The target is a STAS-like domain-containing protein from Candidatus Saccharibacteria, and the sequence used here may be just one domain of it. The site of interest is mostly helical, with a short strand running through it, and mixes acidic side chains with hydrophobic ones. The binder is a nanobody, with both chains numbered sequentially. Nothing here comes from an experiment: every structure and outcome is computed.

Target sequence: MTERVGIYGENKDIARDIRISVILPSLEKNESIIIDFRGVTGVTQSFIHALLADPIRKYPDAIFDLIMFKNCSESVQIIIETVEEYIQESLSDD

Starting nanobody: QVQLVESGGGLAQAGGSLRLSCAASGRRSSNKAMAWFRQPPGKEREFVAAGSRRGVIIYYADSVKGRFTISRDNAKNTVYLQMNSLKPEDTAVYYCAAGPRPDLEEEGDILYWGQGTQVTVSS

Computed backbone of the complex, before any changes:
């Protein structure tokens, strides 16, 4: 499933909509997810956190195999990884 | 839990190249930062390179910068170490390692280790 972020990824309502309508349902079905950042000039950490925090906590075993981020600038990629690291610090291993 | 299996070691000539692979498996193996360490003969194990889960945040030891490249294929859950311009000093057992964050320069941060693969560089 593919979803577009918009021109500038800072709107938490957009992040919530993508999380609830695309990311969480796809993870529940164990289906691949593509989040397309084409045309996105930047994102905030709060936007990425709103997008990923709950899905990572609910599906920590599956999400990193299923979710892909496409057409990301280097700055967007760095923010995604930084936020993922923050979220993962709260997860326990088996 | 997480299991790491190295491959691609062997004999190389000075100035040559080798590519090491590390296949990861097990629960939550795909959400770990990955690193390479090496243990030269008679020496303590030392850091070589580390990369974040997506490969954007990368660290190298000074002794390998410009010669070695860490990369990752998440579809195969495999991390690579491309070793170019090899020197006899690169002779070591190379270990794949995994941890929670990409700043894995210290062994105390490592959660999982592979069994190691021998690299020998002749002069």
């Amino acid at each position: 499933m593919t979803e577009r972020v918009g021109i500038y990824g800072e709107n938490k309502d957009i992040a919530r909509d993508i999380r609830i309508s695309v990311i969480l349902p796809s993870l529940e079905k164990n289906e691949s997810i593509i989040i397309d950042f084409r045309g996105v000039t930047g994102v905030t950490q709060s936007f990425i956190h709103a997008l990923l925090a709950d899905p990572i906590r609910k599906y920590p075993d599956a999400i990193f195999d299923l979710i892909m981020f496409k057409n990301c600038s280097e700055s967007v990629q760095i923010i995604i990884e930084t936020v993922e690291e923050y979220i993962q610090e709260s997860l326990s291993d088996d | 839990q997480v299991q790491l299996v190295e491959s691609g070691g062997g004999l190389a000539q000075a100035g040559g190249s080798l590519r090491l692979s590390c296949a990861a498996s097990g629960r939550r193996s795909s959400n770990k930062a990955m690193a390479w360490f090496r243990q030269p003969p008679g020496k303590e194990r030392e850091f070589v390179a580390a990369g974040s889960r997506r490969g954007v945040i990368i660290y190298y030891a000074d002794s390998v910068k410009g010669r070695f490249t860490i990369s990752r294929d998440n579809a195969k859950n495999t991390v690579y170490l491309q070793m170019n311009s090899l020197k006899p000093e690169d002779t070591a057992v190379y270990y794949c390692a995994a941890g929670p964050r990409p700043d894995l320069e210290e062994e105390g941060d490592i959660l999982y280790w592979g069994q190691g693969t021998q690299v020998t560089v002749s002069s």

The starting nanobody, our first working design, has no reliably predicted position on the target. Each variant is built on the working design and compared with it. Swaps always refer to the nanobody, whose binding loops are CDR1, CDR2 and CDR3.

The first variant combines R54W and I57R in CDR2 with P102R in CDR3. Its predicted binding parallels the starting design's. Neither settles into a dependable pose, so there are no contacts to interpret, and the swaps are dropped.

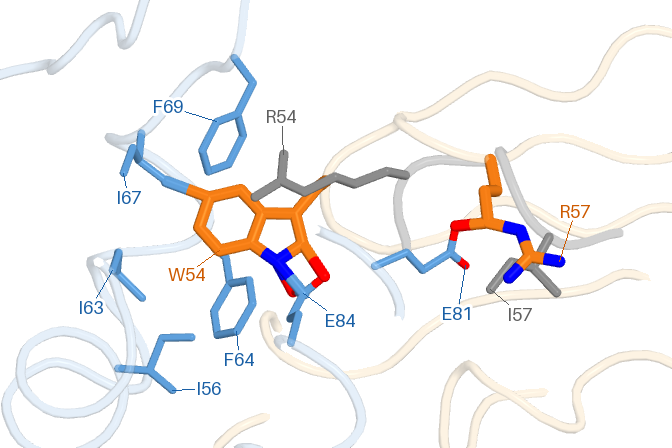
R54W and I57R near the target's F64, F69, E81 and E84, with old side chains in gray, new ones in orange and target residues in blue. Only one of the repeated predictions is pictured each time, with dashes for its possible hydrogen bonds; the description keeps to bonds found in a majority of the models.

Pair R54W with P100V in CDR3, and predicted binding is diminished. The pose is still uncertain, so contacts cannot explain the drop. The starting design stays.

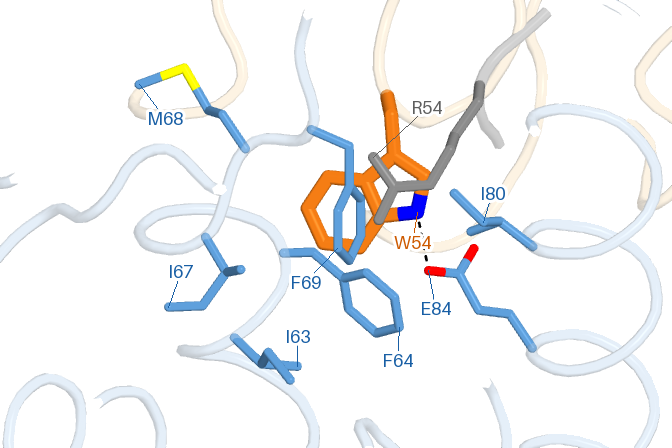
R54W with the target's F64, F69, I80 and E84.

With K32Y in CDR1 and V56Y in CDR2, predicted affinity improves. A defined pose now emerges, in which Y56 rests against the target's Q77 and E81 and hydrogen bonds to E81 through its backbone. Y32 makes no consistent contact. Tyrosine offers a much broader surface than valine, making Y56 the likelier contributor, though the swaps are not separated. Both enter the working design.

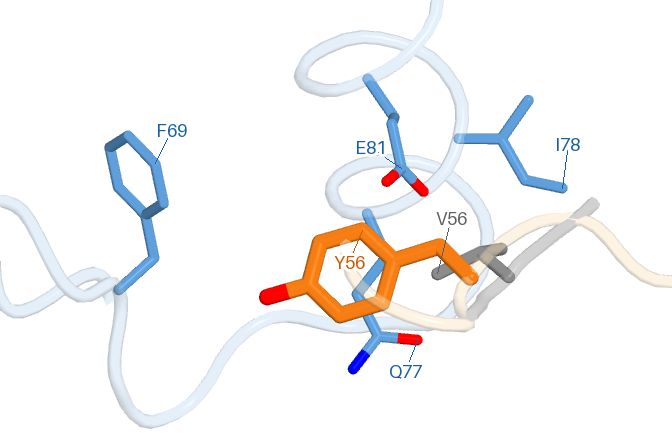
V56Y with the target's F69, Q77, I78 and E81.

For N31I, in CDR1, predicted affinity stays level. N31 hydrogen bonded to the backbone of the target's P60 and lay against F64, whereas isoleucine only grazes Q88. Neighboring CDR1 residues also lose contacts, but Y32 gains hydrogen bonds to the target's E81 and E84. The changes may roughly cancel, and N31 stays.

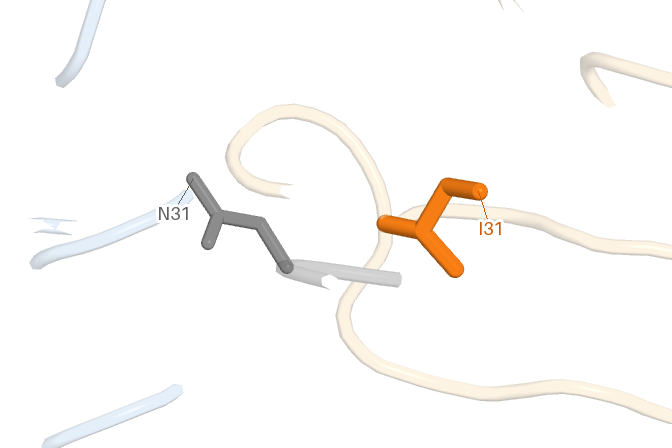
N31I, with the old binder overlaid on the new pose and no target residue close enough to draw.

The variant carrying R28P in CDR1, I57R and P102R is predicted to outperform the working design. Where I57 simply touched the target's E81, R57 forms a salt bridge with it and reaches I78. R102 likewise turns a simple contact with the target's E85 into a salt bridge. P28, meanwhile, gives up the old arginine's bridge to the target's D61. Positive charge plausibly suits these glutamates, but both arginines appeared in the first variant without benefit, so they may need a loop that is already seated. All three swaps are kept.

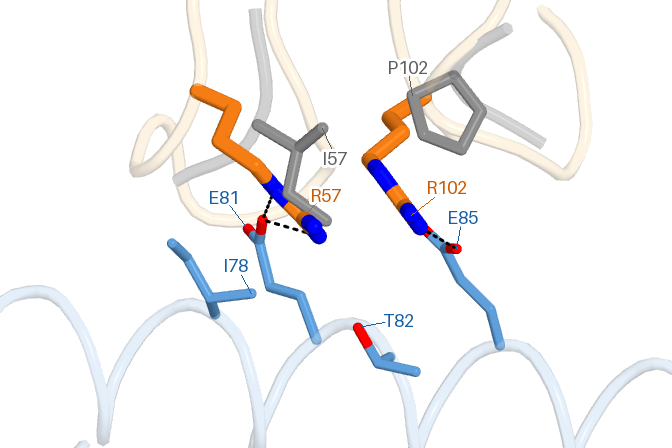
I57R and P102R with the target's I78, E81, T82 and E85.

Swap in N31R and R54L, and predicted binding is sharply diminished. The model can no longer place the nanobody reliably. N31 had touched the target's F64, while R54 lay along F69, hydrogen bonded to the I67 backbone and formed a salt bridge with E84. Leucine cannot make those side-chain polar bonds, and arginine may be too long for position 31. Neither is kept.

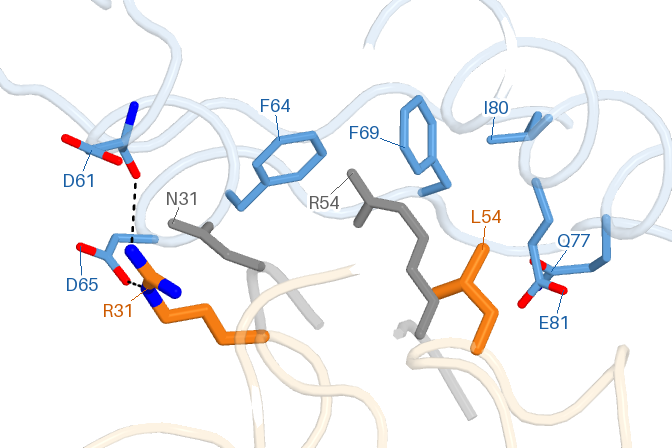
R54L and N31R with the target's D61, F64, D65, F69 and E81.

With S52T and R54W, both in CDR2, predicted affinity improves. T52 preserves serine's hydrogen bond to the target's E81. W54 gives up the E84 salt bridge and lays its large ring against the target's F69, Q77, I80 and E81. The pose shifts, bringing Y32 onto the target's F64 and letting N31 hydrogen bond to the backbone at F64 and I67. Tryptophan looks well matched to this partly hydrophobic patch, although its earlier appearances brought no gain, so its value probably depends on the surrounding residues. Both swaps are carried forward.

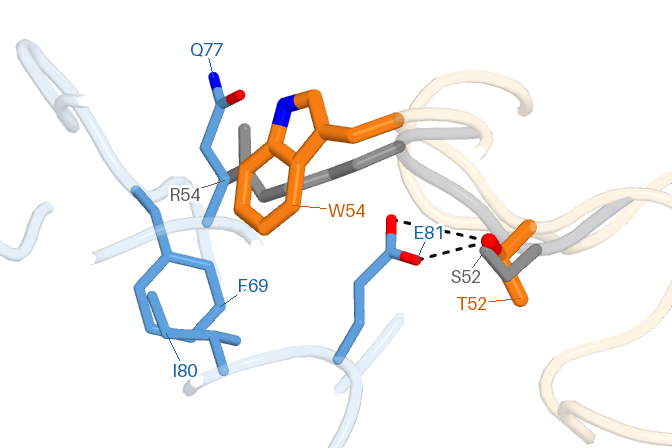
R54W and S52T with the target's F69, Q77, I80 and E81, the old binder overlaid on the new pose.

For N31L with Y56R, predicted affinity falls steeply. R56 retains much of tyrosine's footprint and even adds a salt bridge to the target's E74. L31 touches the target's M68 but cannot reproduce asparagine's hydrogen bonds to the backbone. Either those bonds or the ring at 56 could be what is missed, and the added salt bridge does not rescue the variant. It is set aside.

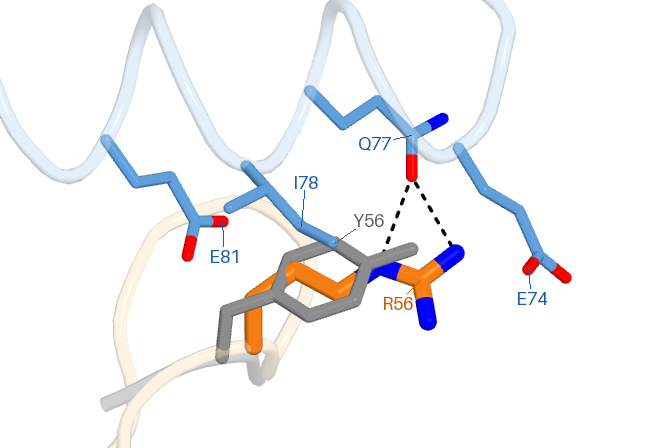
Y56R with the target's E74, Q77, I78 and E81.

The R53H, Y56K and R102N variant is predicted to underperform the working design by a wide margin. Its pose is unresolved. R53 had rested on the target's F69 and formed a salt bridge with E84, Y56 had covered the helix from E74 to E81, and R102 had touched E85. Shorter, largely uncharged replacements for the arginines seem poorly suited to this acidic surface, but the loss of tyrosine could matter as much. None is adopted.

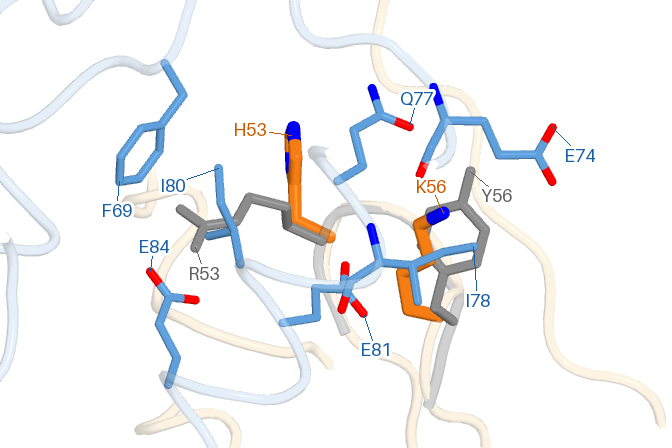
Y56K and R53H with the target's F69, E74, Q77, E81 and E84, the variant overlaid on the earlier pose.

Combine W54L with Y56G, and predicted binding is greatly diminished. No trustworthy pose remains. The two rings had together covered the target's F69, I78, I80 and nearby polar residues. Leucine is smaller and glycine has no side chain, so lost surface is a likely cause. The working design keeps its rings.

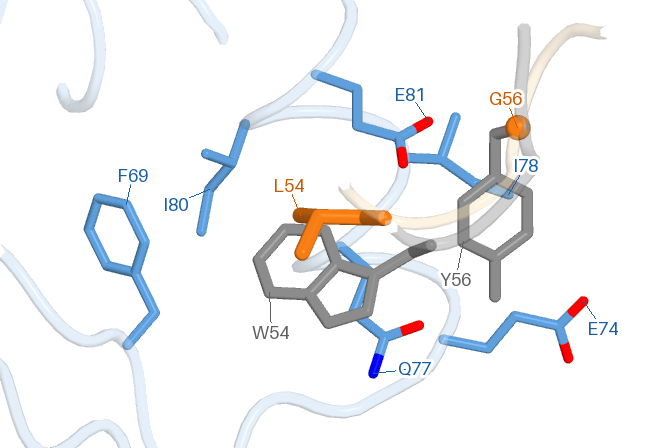
W54L and Y56G with the target's F69, E74, Q77, I78 and I80.

With Y32W and Y56L, predicted affinity is much reduced. The nanobody sits differently, with L56 moving to the patch around the target's F69 and I80 that W54 had occupied. Y32 had touched the target's F64 and hydrogen bonded to D65, but W32 finds no lasting partner. Hydrophobicity alone seems unable to hold the earlier arrangement, and both swaps are discarded.

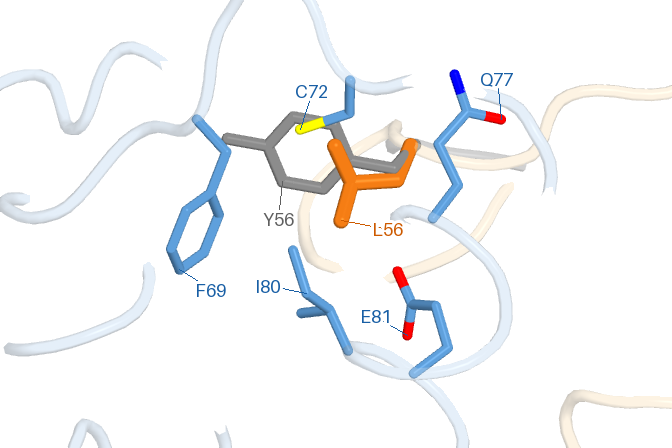
Y56L with the target's F69, C72, Q77, I80 and E81, the old binder overlaid on the new pose.

For Y32A with R57S, predicted affinity falls a long way. The pose becomes uncertain. Alanine removes the ring and hydroxyl that met the target's F64 and D65, while serine lacks the reach and charge R57 used to engage T82 and E85. Two loops lose a foothold at once, so the cost cannot be divided between them. The working design is unchanged.

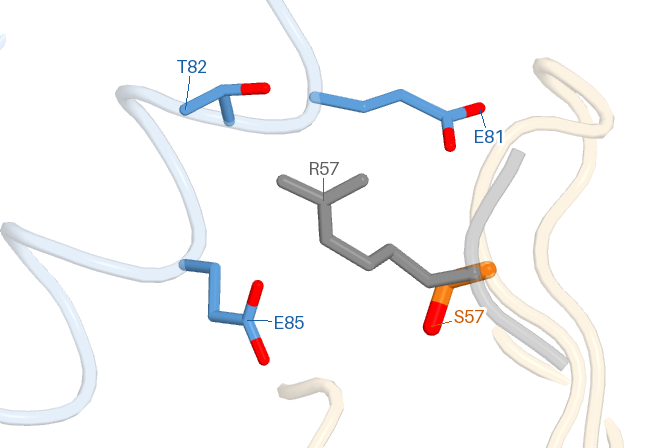
R57S with the target's E81, T82 and E85, the variant overlaid on the earlier pose.

The T52E variant is predicted to outperform the working design. This is surprising, since it trades a hydrogen bond to the target's E81 for a negative charge close to both E81 and E85, which should repel it. Elsewhere, R27 gains a salt bridge and a hydrogen bond with the target's D65, while P28 and N31 give up some contacts. That rearrangement may help, but the local chemistry does not explain the gain. E52 joins the working design.

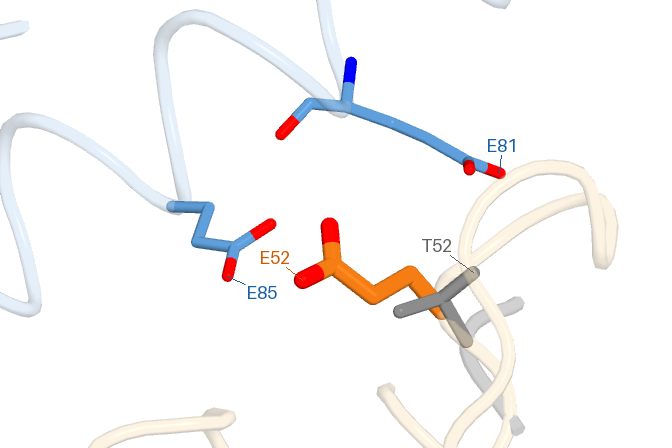
T52E with the target's E81 and E85.

Introduce N31V, Y32F and, in CDR3, R101L, and predicted binding is heavily diminished. The nanobody has no clear placement. R101 had only brushed the target, but N31 hydrogen bonded to the backbone at F64 and D65, and Y32 hydrogen bonded to D65. Valine and phenylalanine lack the necessary polar groups, which points tentatively to CDR1. The earlier tolerance of N31I came in an older pose. These swaps are dropped.

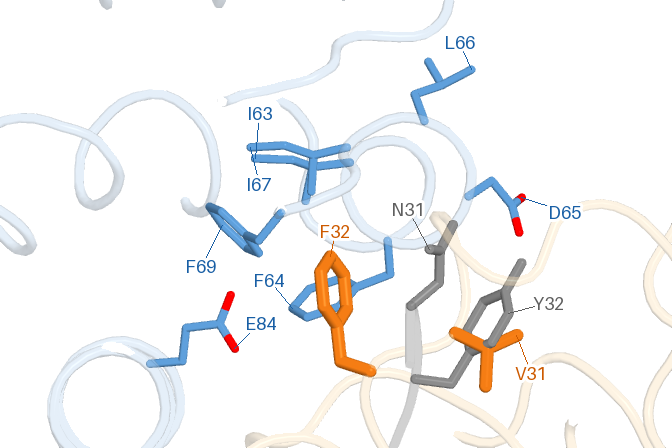
N31V and Y32F with the target's F64, D65 and I67, the variant overlaid on the earlier pose.

With W54F, R101A and R102L, predicted affinity is reduced. F54 meets the same target residues as tryptophan did, and A101 rests against the target's Q88. The conspicuous change is at 102. In the working design, this arginine now lies along the target's P60, Q88 and L91 and forms a salt bridge with D61, whereas leucine holds no regular contact. That is the likeliest cost, though R53, R57 and Y112 also lose contacts. Nothing is carried forward.

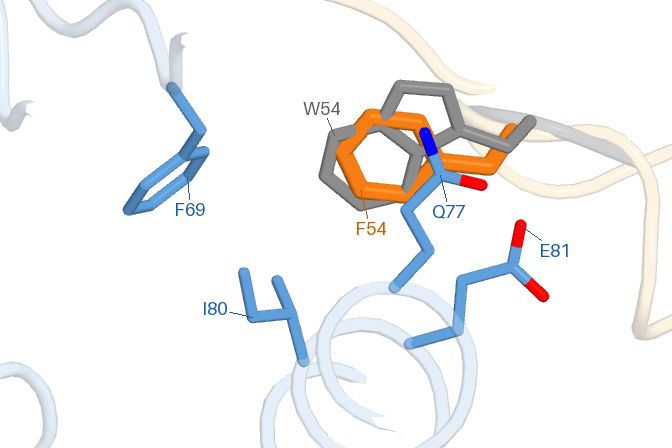
W54F with the target's F69, Q77, I80 and E81.

For N31R with P100V, predicted affinity falls sharply. Again the pose cannot be pinned down. Arginine may not fit where the short asparagine meets the target's backbone, and valine replaces a rigid proline that sat against the target's F64. Each swap has appeared in a lower-ranked variant before, but neither has been tried alone. Both are left out.

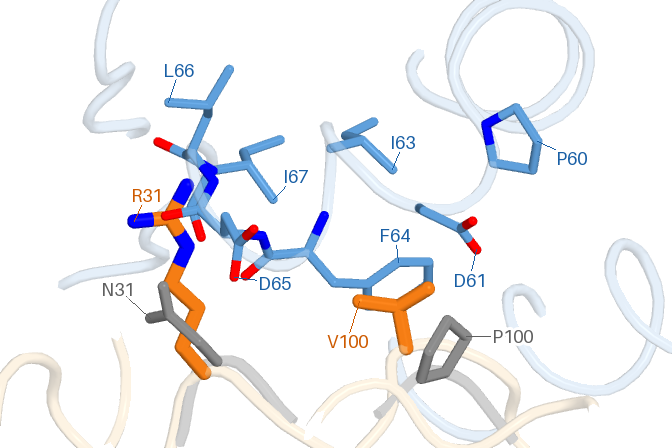
N31R and P100V with the target's P60, D61, F64 and D65, the variant overlaid on the earlier pose.

The R101H variant's predicted binding parallels the working design's. Arginine only skimmed the target's E85 and Q88, and histidine only skims Q88, while neighboring R102 gains a hydrogen bond to Q88. Position 101 appears peripheral, and R101 stays.

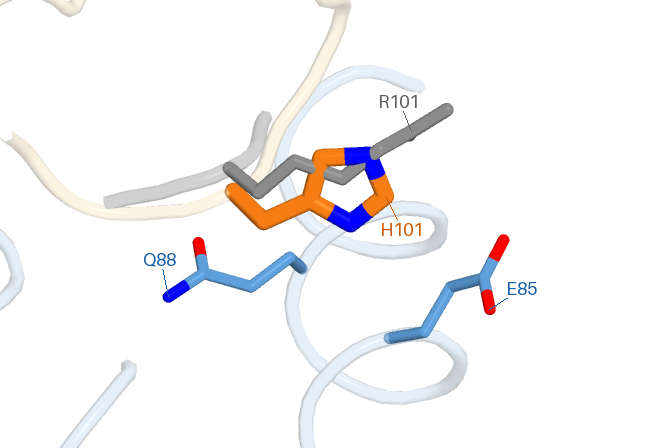
R101H with the target's E85 and Q88.

The best design overall is therefore the one completed by T52E. It differs from the start by R28P, K32Y, S52E, R54W, V56Y, I57R and P102R, and it has a confidently modelled interface and far better predicted binding.

Final nanobody: QVQLVESGGGLAQAGGSLRLSCAASGRPSSNYAMAWFRQPPGKEREFVAAGERWGYRIYYADSVKGRFTISRDNAKNTVYLQMNSLKPEDTAVYYCAAGPRRDLEEEGDILYWGQGTQVTVSS

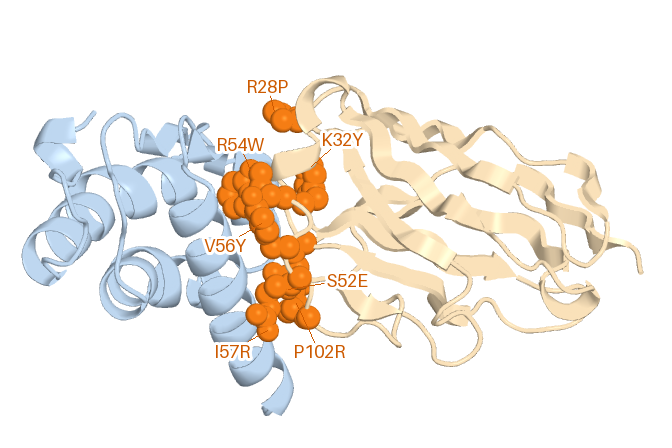
The final complex, with the target in pale blue, the nanobody in pale orange and side chains that differ from the start as orange spheres.

So what does this target want? The predictions favor aromatic side chains in CDR2, with tryptophan at 54 against the target's F69 and I80, and tyrosine at 56 along Q77 and I78. The backbone of the nanobody's residues 54 to 57 hydrogen bonds to the target's E81. In CDR1, the favored residues are a small polar asparagine at 31 to meet the target's backbone, and a tyrosine at 32 to touch F64 and bond to D65. P100 also rests on the target's F64.

Around these, the predictions favor arginines that reach acidic partners: the nanobody's R27, R53, R57 and R102 pair with the target's D65, E84, E85 and D61, respectively. Charge matching is not the whole story, since glutamate is preferred to threonine at 52 despite its acidic neighbors.

The predictions discourage replacing Y32 or Y56, putting a small aliphatic residue at 54, disturbing N31 in the final pose, or removing the arginines at 53, 57 and 102. Most of that evidence comes from combined swaps, so it supports the overall pattern more firmly than any single position.